The target is a polyketide cyclase.

Target sequence: MWTYEHSVETQADADAVFALFSDVSRWPQWNSGVERMELDGPFAAGTGGTMTIPGGETMASKLIWVEEGHGFEDETAVPDAGVVVRVRHTLEAVDGGGTRITFHCAVDGPGAAEVGAMVTADFPEVMAALGALAEGAR

Starting nanobody, numbered sequentially along its chain: EVQLVESGGGLVQPGGSLTLSCAASGFTISYYTLAWYRQAPGKKRELVAYITPSGGTDYMKSVKGRFTISRDNAKNSVYLQMNSLRAEDTAVYYCAAFEKGLYRFYWGQGTLVTVSS

The two are predicted to dock like this:
């Protein structure tokens, strides 16, 4: 198993950040790797979804954990590579106001380190954009 | 048909410089994270450097400050400028493109870099 995590802090409160997670129509505004995200049901554990990436290709993923105001985790199976990618997104209030956002990526399977390094390459950029968008949404 | 073709490898003396090029065909690189990996004999393949679609870069610790990755989307190409080469840099260098949405790698065939006096 390969793992990686990155954290950023934002002045926005956790509920503002979580609203950007749960409204998946807004994911392209902070995640340049997503052209469109559609869920097959509510933003809740067990719900599957379809993500369209730039260029029009689609992939399926599933929410495996959701806690209102605290975060969510998604899971993507990649049959061609034989890996499973999990990204847990957590929110923690910080002393003095604001929120620490943490993305934790875990990859299982052959070639996990190569896939993981590339999946997480844009985490600093994506997470900075998320924090900034949450500050503007207030 | 998707291809990545590396060029620019060869024999160079320690302290020398070399530019690796990688031309993509069958796809456009603009949405891909592009990377150089290397594999020395008897060692695992290791990530040397990458460049994201937005231009963000990172490097392995031992090459930071000596190597520069760049991309030219108009020429559908990625480059690795290697300066201050050391014997430890001897390896086969592979160009890779990573399609984030499908978690899929495309790999080149590799080009050999030998740093020897």
């Amino acid at each position: 198993m390969w793992t990686y995590e990155h954290s950023v802090e934002t002045q926005a409160d956790a509920d503002a950040v979580f609203a950007l997670f749960s409204d998946v129509s807004r994911w392209p505004q902070w995640n340049s790797g997503v052209e469109r995200m559609e869920l097959d049901g509510p933003f809740a554990a067990g719900t599957g979804g379809t993500m369209t990436i730039p260029g029009g290709e689609t992939m399926a993923s599933k929410l495996i954990w959701v806690e209102e105001g605290h975060g969510f985790e998604d899971e993507t199976a990649v049959p061609d590579a034989g890996v499973v990618v999990r990204v847990r997104h957590t929110l923690e209030a910080v002393d003095g106001g604001g929120t620490r956002i943490t993305f934790h990526c875990a990859v299982d399977g052959p070639g996990a380190a190569e896939v993981g390094a590339m999946v997480t390459a844009d985490f600093p950029e994506v997470m900075a954009a998320l924090g900034a968008l949450a500050e503007g949404a207030r | 048909e998707v291809q990545l073709v590396e060029s620019g490898g060869g024999l160079v003396q320690p302290g020398g410089s070399l530019t690796l090029s990688c031309a993509a065909s069958g796809f456009t690189i603009s949405y891909y994270t592009l990377a150089w990996y290397r594999q020395a004999p008897g060692k695992k393949r290791e990530l040397v450097a990458y460049i994201t679609p937005s231009g963000g870069t990172d490097y392995m610790k031992s090459v930071k400050g000596r190597f520069t990755i760049s991309r030219d989307n108009a020429k559908n190409s990625v480059y690795l400028q290697m300066n201050s080469l050391r014997a430890e840099d001897t390896a086969v260098y592979y160009c890779a493109a990573f399609e984030k949405g499908l978690y899929r790698f495309y790999w080149g065939q590799g080009t050999l870099v030998t740093v020897s006096s």

Every structure and every change in binding described here is a prediction, not a measurement.

## Round 1: T33M

Q: What happens when methionine takes the place of the binder's Thr33, in CDR1?

A: T33M ranks about the same, so the starting design remains the running best. Threonine only grazes the target's Met118 and Ala121, while methionine rests against Met118. Elsewhere, some contacts appear and others vanish, including the hydrogen bond from binder Thr52 to target Glu125. The gains and losses may cancel.

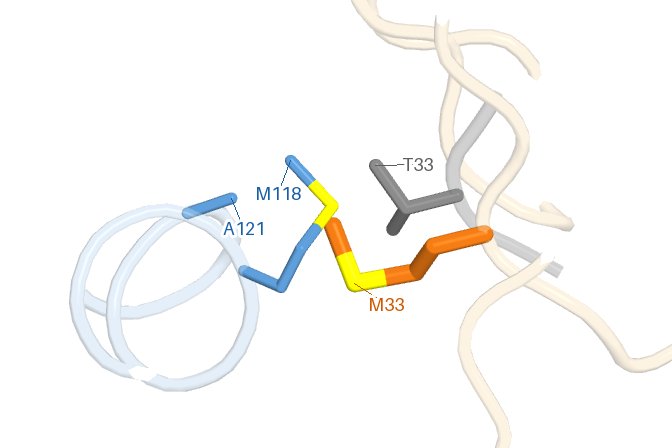
T33M near target Met118 and Ala121, with the old side chain in gray, the new one in orange and target residues in blue. Here and below, any dashes link polar atoms that lie close in one sampled model; the discussion ignores those that don't recur across predictions.

## Round 2: Y32F

Q: Does it matter if the binder's Tyr32, also in CDR1, loses its hydroxyl?

A: Predicted binding is far stronger with Y32F, which becomes the running best. Neither tyrosine nor phenylalanine touches the target consistently, so the contacts don't explain the gain. An effect on the loop's own shape is one possibility.

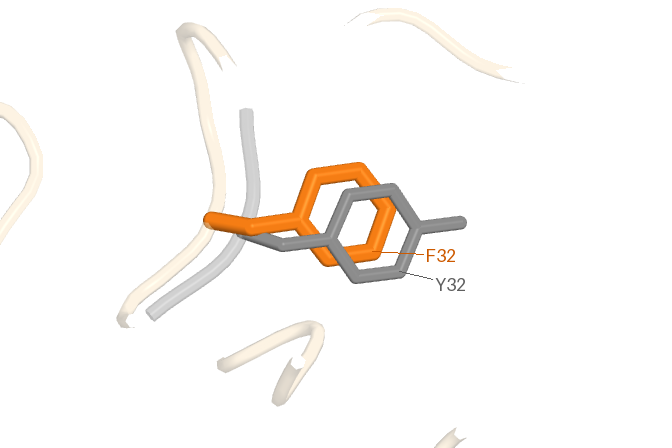
Y32F, with no target residue close enough to be drawn.

## Round 3: G56S

Q: How does serine compare with glycine at binder position 56, in CDR2?

A: G56S ranks worse and is dropped. Glycine hydrogen-bonds to the target's Glu125 through its backbone. Serine also bonds to that glutamate, but binder Thr52 stops packing against it. Adding a side chain may disturb how the loop fits around Glu125.

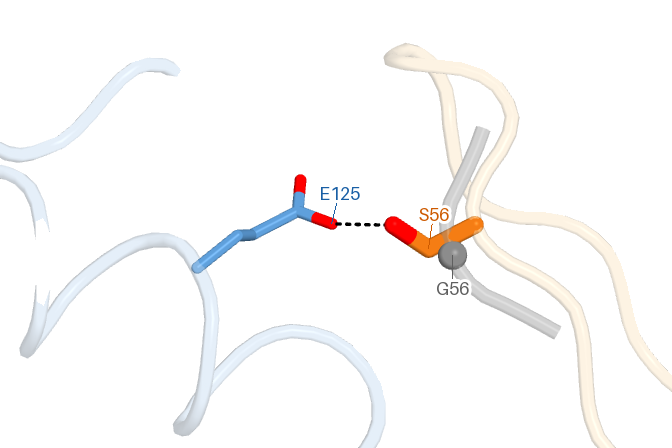
G56S beside the target's Glu125.

## Round 4: F98T

Q: What does threonine do in place of the binder's Phe98, in CDR3?

A: Computed binding goes down sharply with F98T, and phenylalanine stays. Its ring lies against Met118 and Val119, a hydrophobic patch on a target helix. The variant cannot be placed reliably on the target, so its contacts are unknown. Losing the broad ring probably removes an important support.

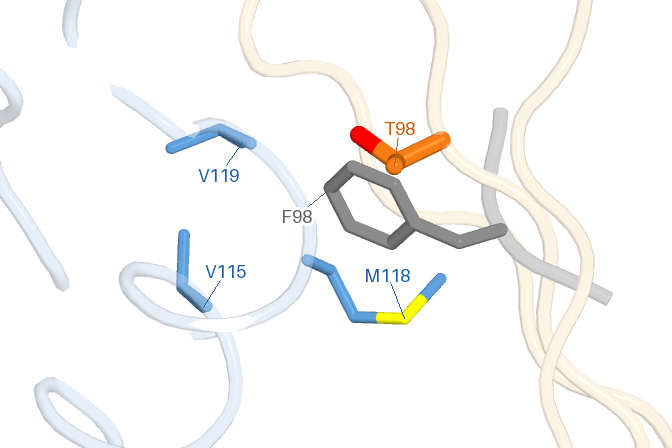
F98T with the target's Val115, Met118 and Val119.

## Round 5: R104N

Q: What if Arg104, in the binder's CDR3, becomes asparagine?

A: The R104N variant is expected to be a much weaker binder and is set aside. Arginine forms a salt bridge with Glu57 on a target strand. Asparagine, shorter and neutral, makes no lasting contact with the target, which suggests that the charge pair matters.

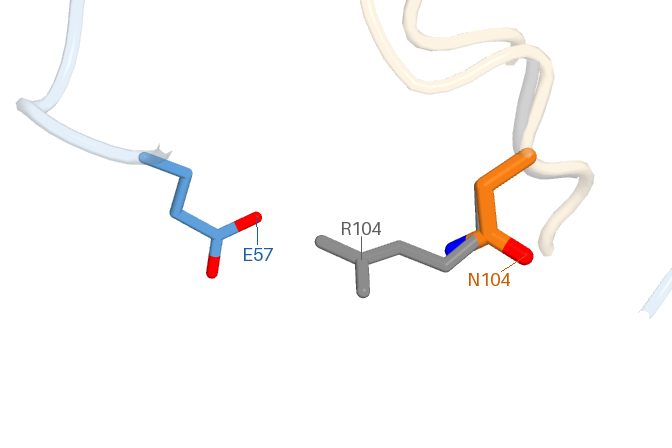
R104N and the target's Glu57.

## Round 6: R104I

Q: How does hydrophobic isoleucine fare at the same position?

A: R104I ranks far worse, leaving the running best unchanged. No dependable bound arrangement emerges for this variant. Isoleucine cannot reproduce arginine's salt bridge to target Glu57, so the missing positive charge is a plausible cause, as it is with asparagine.

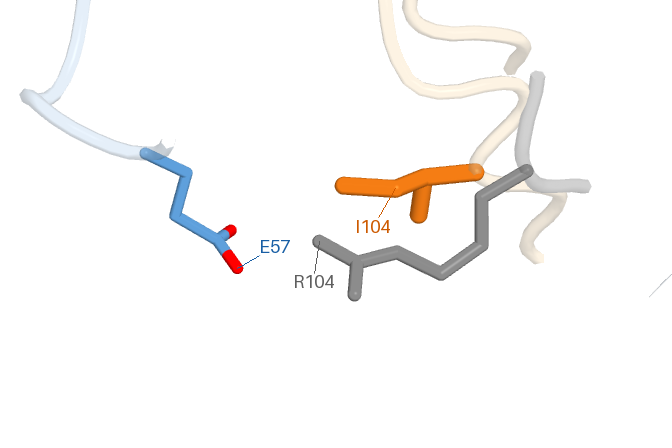
R104I laid onto the earlier design's pose, next to target Glu57.

## Round 7: T52S

Q: What is the effect of trimming the binder's Thr52, in CDR2, to serine?

A: T52S is predicted to be very damaging and is not kept. Threonine nestles against the target's Ala121, Asp122 and Glu125 and hydrogen-bonds to Glu125. Serine retains the bond but loses the packing, and new contacts from binder Thr33 and Tyr37 do not compensate. Threonine's methyl group seems to provide a close fit to the helix.

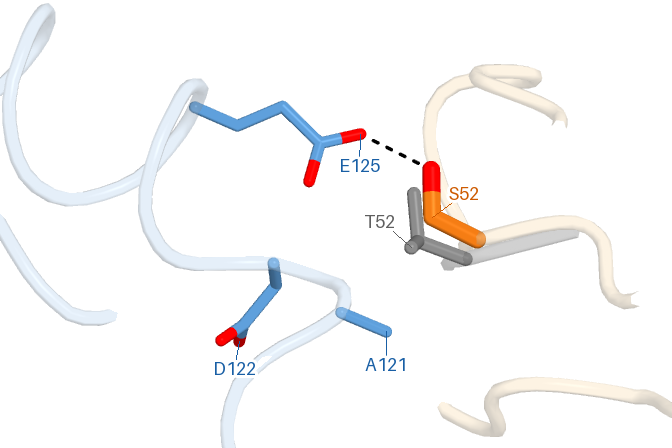
T52S among target Ala121, Asp122 and Glu125.

## Round 8: Y103M

Q: Can methionine stand in for the binder's Tyr103, in CDR3?

A: Predicted binding is much weaker with Y103M, so tyrosine remains. Its ring sits in a largely hydrophobic cluster of target residues: Met59, Thr76, Val78, Val85 and Val119. Methionine reaches all of these except Met59. A slim, flexible chain probably fills the space less well than a flat ring.

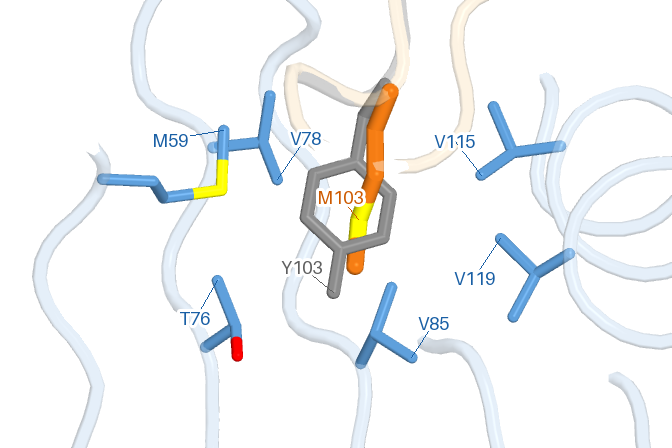
Y103M with target Met59, Thr76, Val78, Val85, Val115 and Val119.

## Round 9: Y50E

Q: What follows from putting glutamate in place of the binder's Tyr50, in CDR2?

A: Computed binding goes down, and Y50E is left behind. Tyrosine covers the target's Met118 and Ala121, whereas glutamate touches only Met118. The likely costs are reduced coverage and a charge placed against a nonpolar surface.

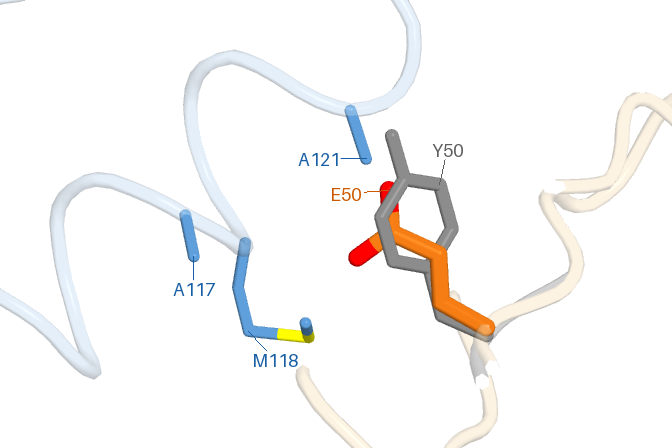
Y50E facing target Ala117, Met118 and Ala121.

## Round 10: Y31L

Q: How does leucine compare with tyrosine at binder position 31, in CDR1?

A: Y31L ranks better and joins Y32F in the running best. Both side chains lean on Pro54 in a target loop, and the variant adds a contact between binder Tyr37, in the framework, and target Glu114. Compact, nonpolar leucine may suit the proline better, or the benefit may come from a small shift in how the binder sits.

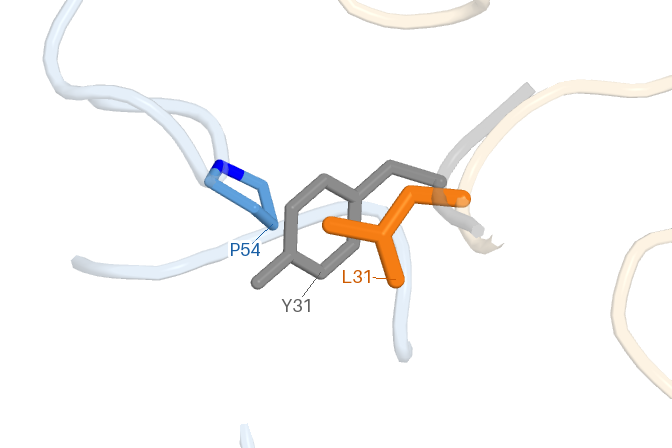
Y31L next to the target's Pro54.

## Round 11: G56Y

Q: What happens when the binder's Gly56 becomes tyrosine?

A: G56Y is predicted to be highly damaging, and glycine is retained. Tyrosine reaches the target's Pro124, but the backbone hydrogen bond to Glu125 disappears. Binder Thr52 also loses its packing against that glutamate, and binder Arg104 its salt bridge to target Glu57. Together with the serine result, this suggests that the loop relies on glycine's small size or backbone freedom.

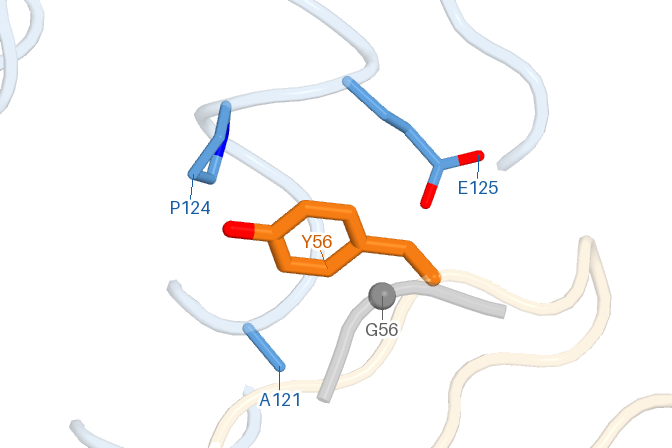
G56Y with target Ala121, Pro124 and Glu125.

## Round 12: R104Y

Q: Can tyrosine take over from the binder's Arg104?

A: Predicted binding is far weaker with R104Y, so arginine stays. The variant's placement on the target is too uncertain to give contacts. Polar, aliphatic and aromatic replacements have now all fared badly here, and their shared inability to form a salt bridge with target Glu57 is the simplest explanation.

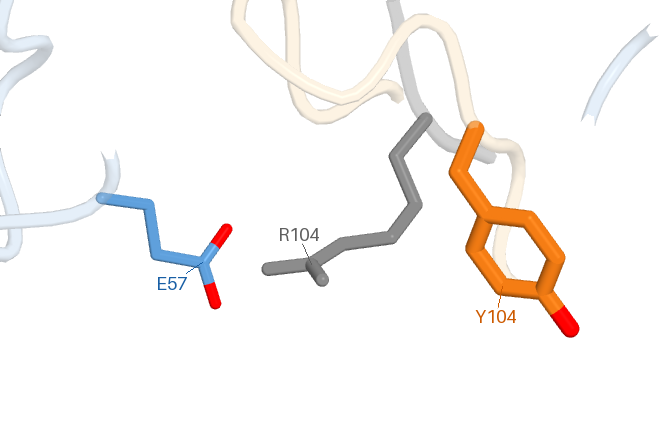
R104Y alongside the target's Glu57.

## Round 13: F98M

Q: How does methionine fare in place of the binder's Phe98?

A: F98M ranks far worse and is discarded. As with threonine, there is no trustworthy model of the complex to inspect. Since methionine is nonpolar, hydrophobicity alone appears insufficient: the target's Met118 and Val119 may call for the shape and rigidity of the ring.

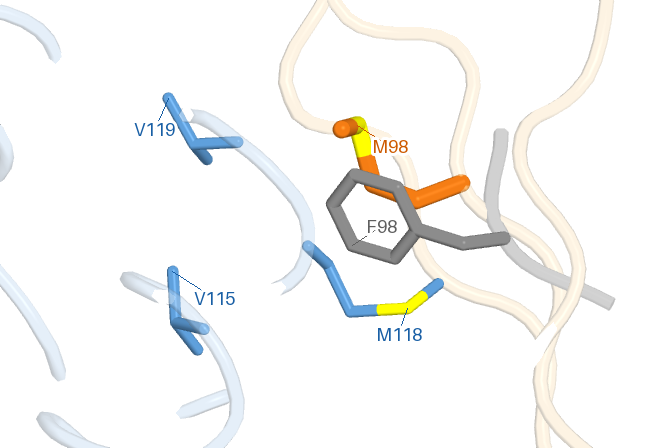
F98M near target Val115, Met118 and Val119.

## Round 14: G101Y

Q: What happens when the binder's Gly101, in CDR3, becomes tyrosine?

A: Computed binding goes up, and G101Y enters the running best. Glycine only brushes the target's Ile53 and Met59. Tyrosine hydrogen-bonds to target Asn31 and settles against Asn31, Gly33, Val34 and Met51. A large ring with a polar tip seems well suited to this mixed surface, which glycine leaves unused.

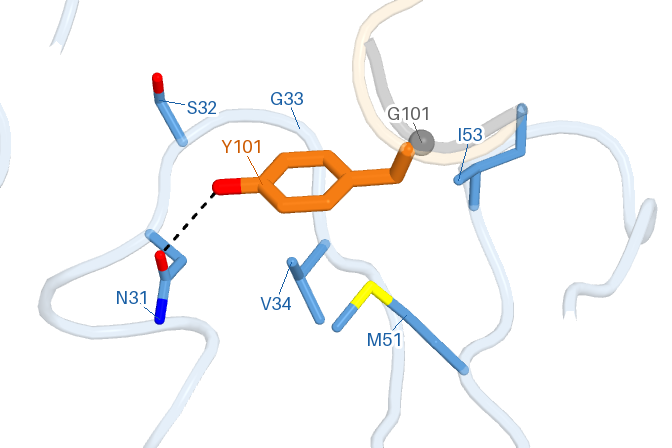
G101Y with target Asn31, Ser32, Gly33, Val34, Met51 and Ile53.

## Round 15: Y103F

Q: Does it matter if the binder's Tyr103 loses its hydroxyl?

A: Y103F is predicted to be tolerated, ranking about level, and the running best keeps tyrosine. Phenylalanine meets the same cluster of target residues. Nearby, binder Tyr101 gains contact with target Ile53, and binder Glu99 no longer lies close to the like-charged target Glu57, with no clear net benefit. Set beside Y103M, this points to the ring as the important feature.

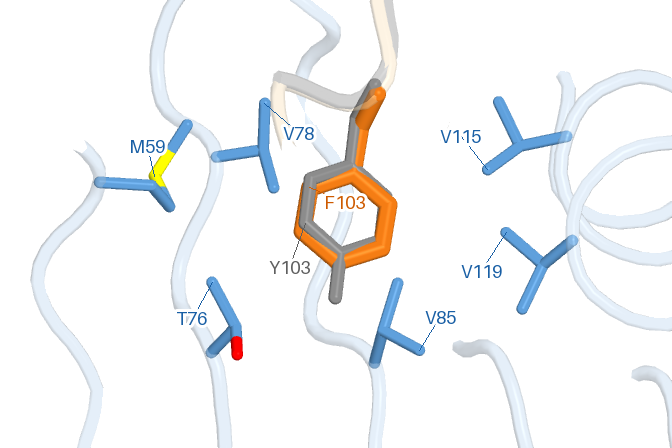
Y103F among target Met59, Thr76, Val78, Val85, Val115 and Val119.

## Round 16: T52H

Q: What does histidine do in place of the binder's Thr52?

A: The T52H variant is expected to be a far weaker binder and is not carried forward. Histidine preserves threonine's contacts with target Ala121, Asp122 and Glu125 and adds a hydrogen bond to the Ala121 backbone, while binder Tyr101 picks up target Ile53. However, binder Gly56 loses its backbone bond to Glu125. The bulkier ring may distort the loop, so this site appears to need a closely matched size.

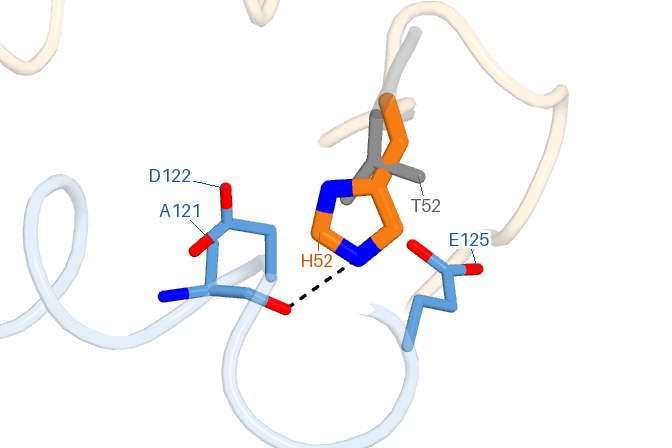
T52H beside target Ala121, Asp122 and Glu125.

## Round 17: S54R

Q: What if Ser54, in the binder's CDR2, becomes arginine?

A: Predicted binding is essentially unchanged with S54R, and serine stays. Serine hydrogen-bonds to the target's Glu125. Arginine bonds to it through the backbone and lies against it, but forms no salt bridge, which may be why the added charge brings no advantage.

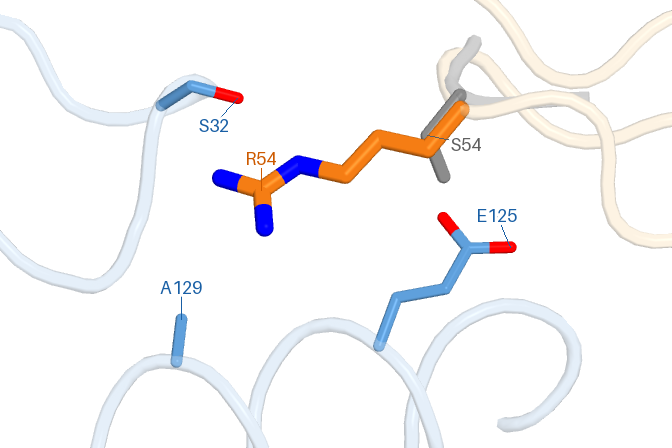
S54R with target Ser32, Glu125 and Ala129.

## The overall best

The best design carries Y31L, Y32F and G101Y. It ranks far better than the start, and its interface is predicted with confidence.

Final sequence: EVQLVESGGGLVQPGGSLTLSCAASGFTISLFTLAWYRQAPGKKRELVAYITPSGGTDYMKSVKGRFTISRDNAKNSVYLQMNSLRAEDTAVYYCAAFEKYLYRFYWGQGTLVTVSS

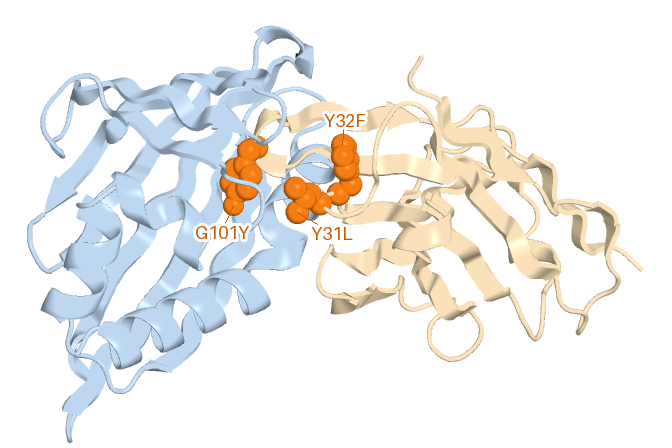
The whole final complex, with the target in pale blue, the binder in pale orange and side chains that differ from the start as orange spheres.

## What this target wants from a binder

In CDR3, the predictions favor aromatic rings: Phe98 against target Met118 and Val119, tyrosine or phenylalanine at 103 in the cluster around target Val78, and Tyr101 reaching the target's Asn31 loop. They also favor Arg104 opposite target Glu57.

In CDR2, they favor Tyr50 over target Met118 and Ala121, with Thr52 and Gly56 fitted around target Glu125. Position 54 accepts serine or arginine, both of which hydrogen-bond to that glutamate. In CDR1, they prefer Leu31 beside target Pro54, and Phe32 for reasons the contacts don't reveal.

The replacements to avoid, by these predictions, are those that remove the ring at binder position 98 or 103, neutralize 104, put an acid at 50, shrink or enlarge Thr52, or add a side chain at 56.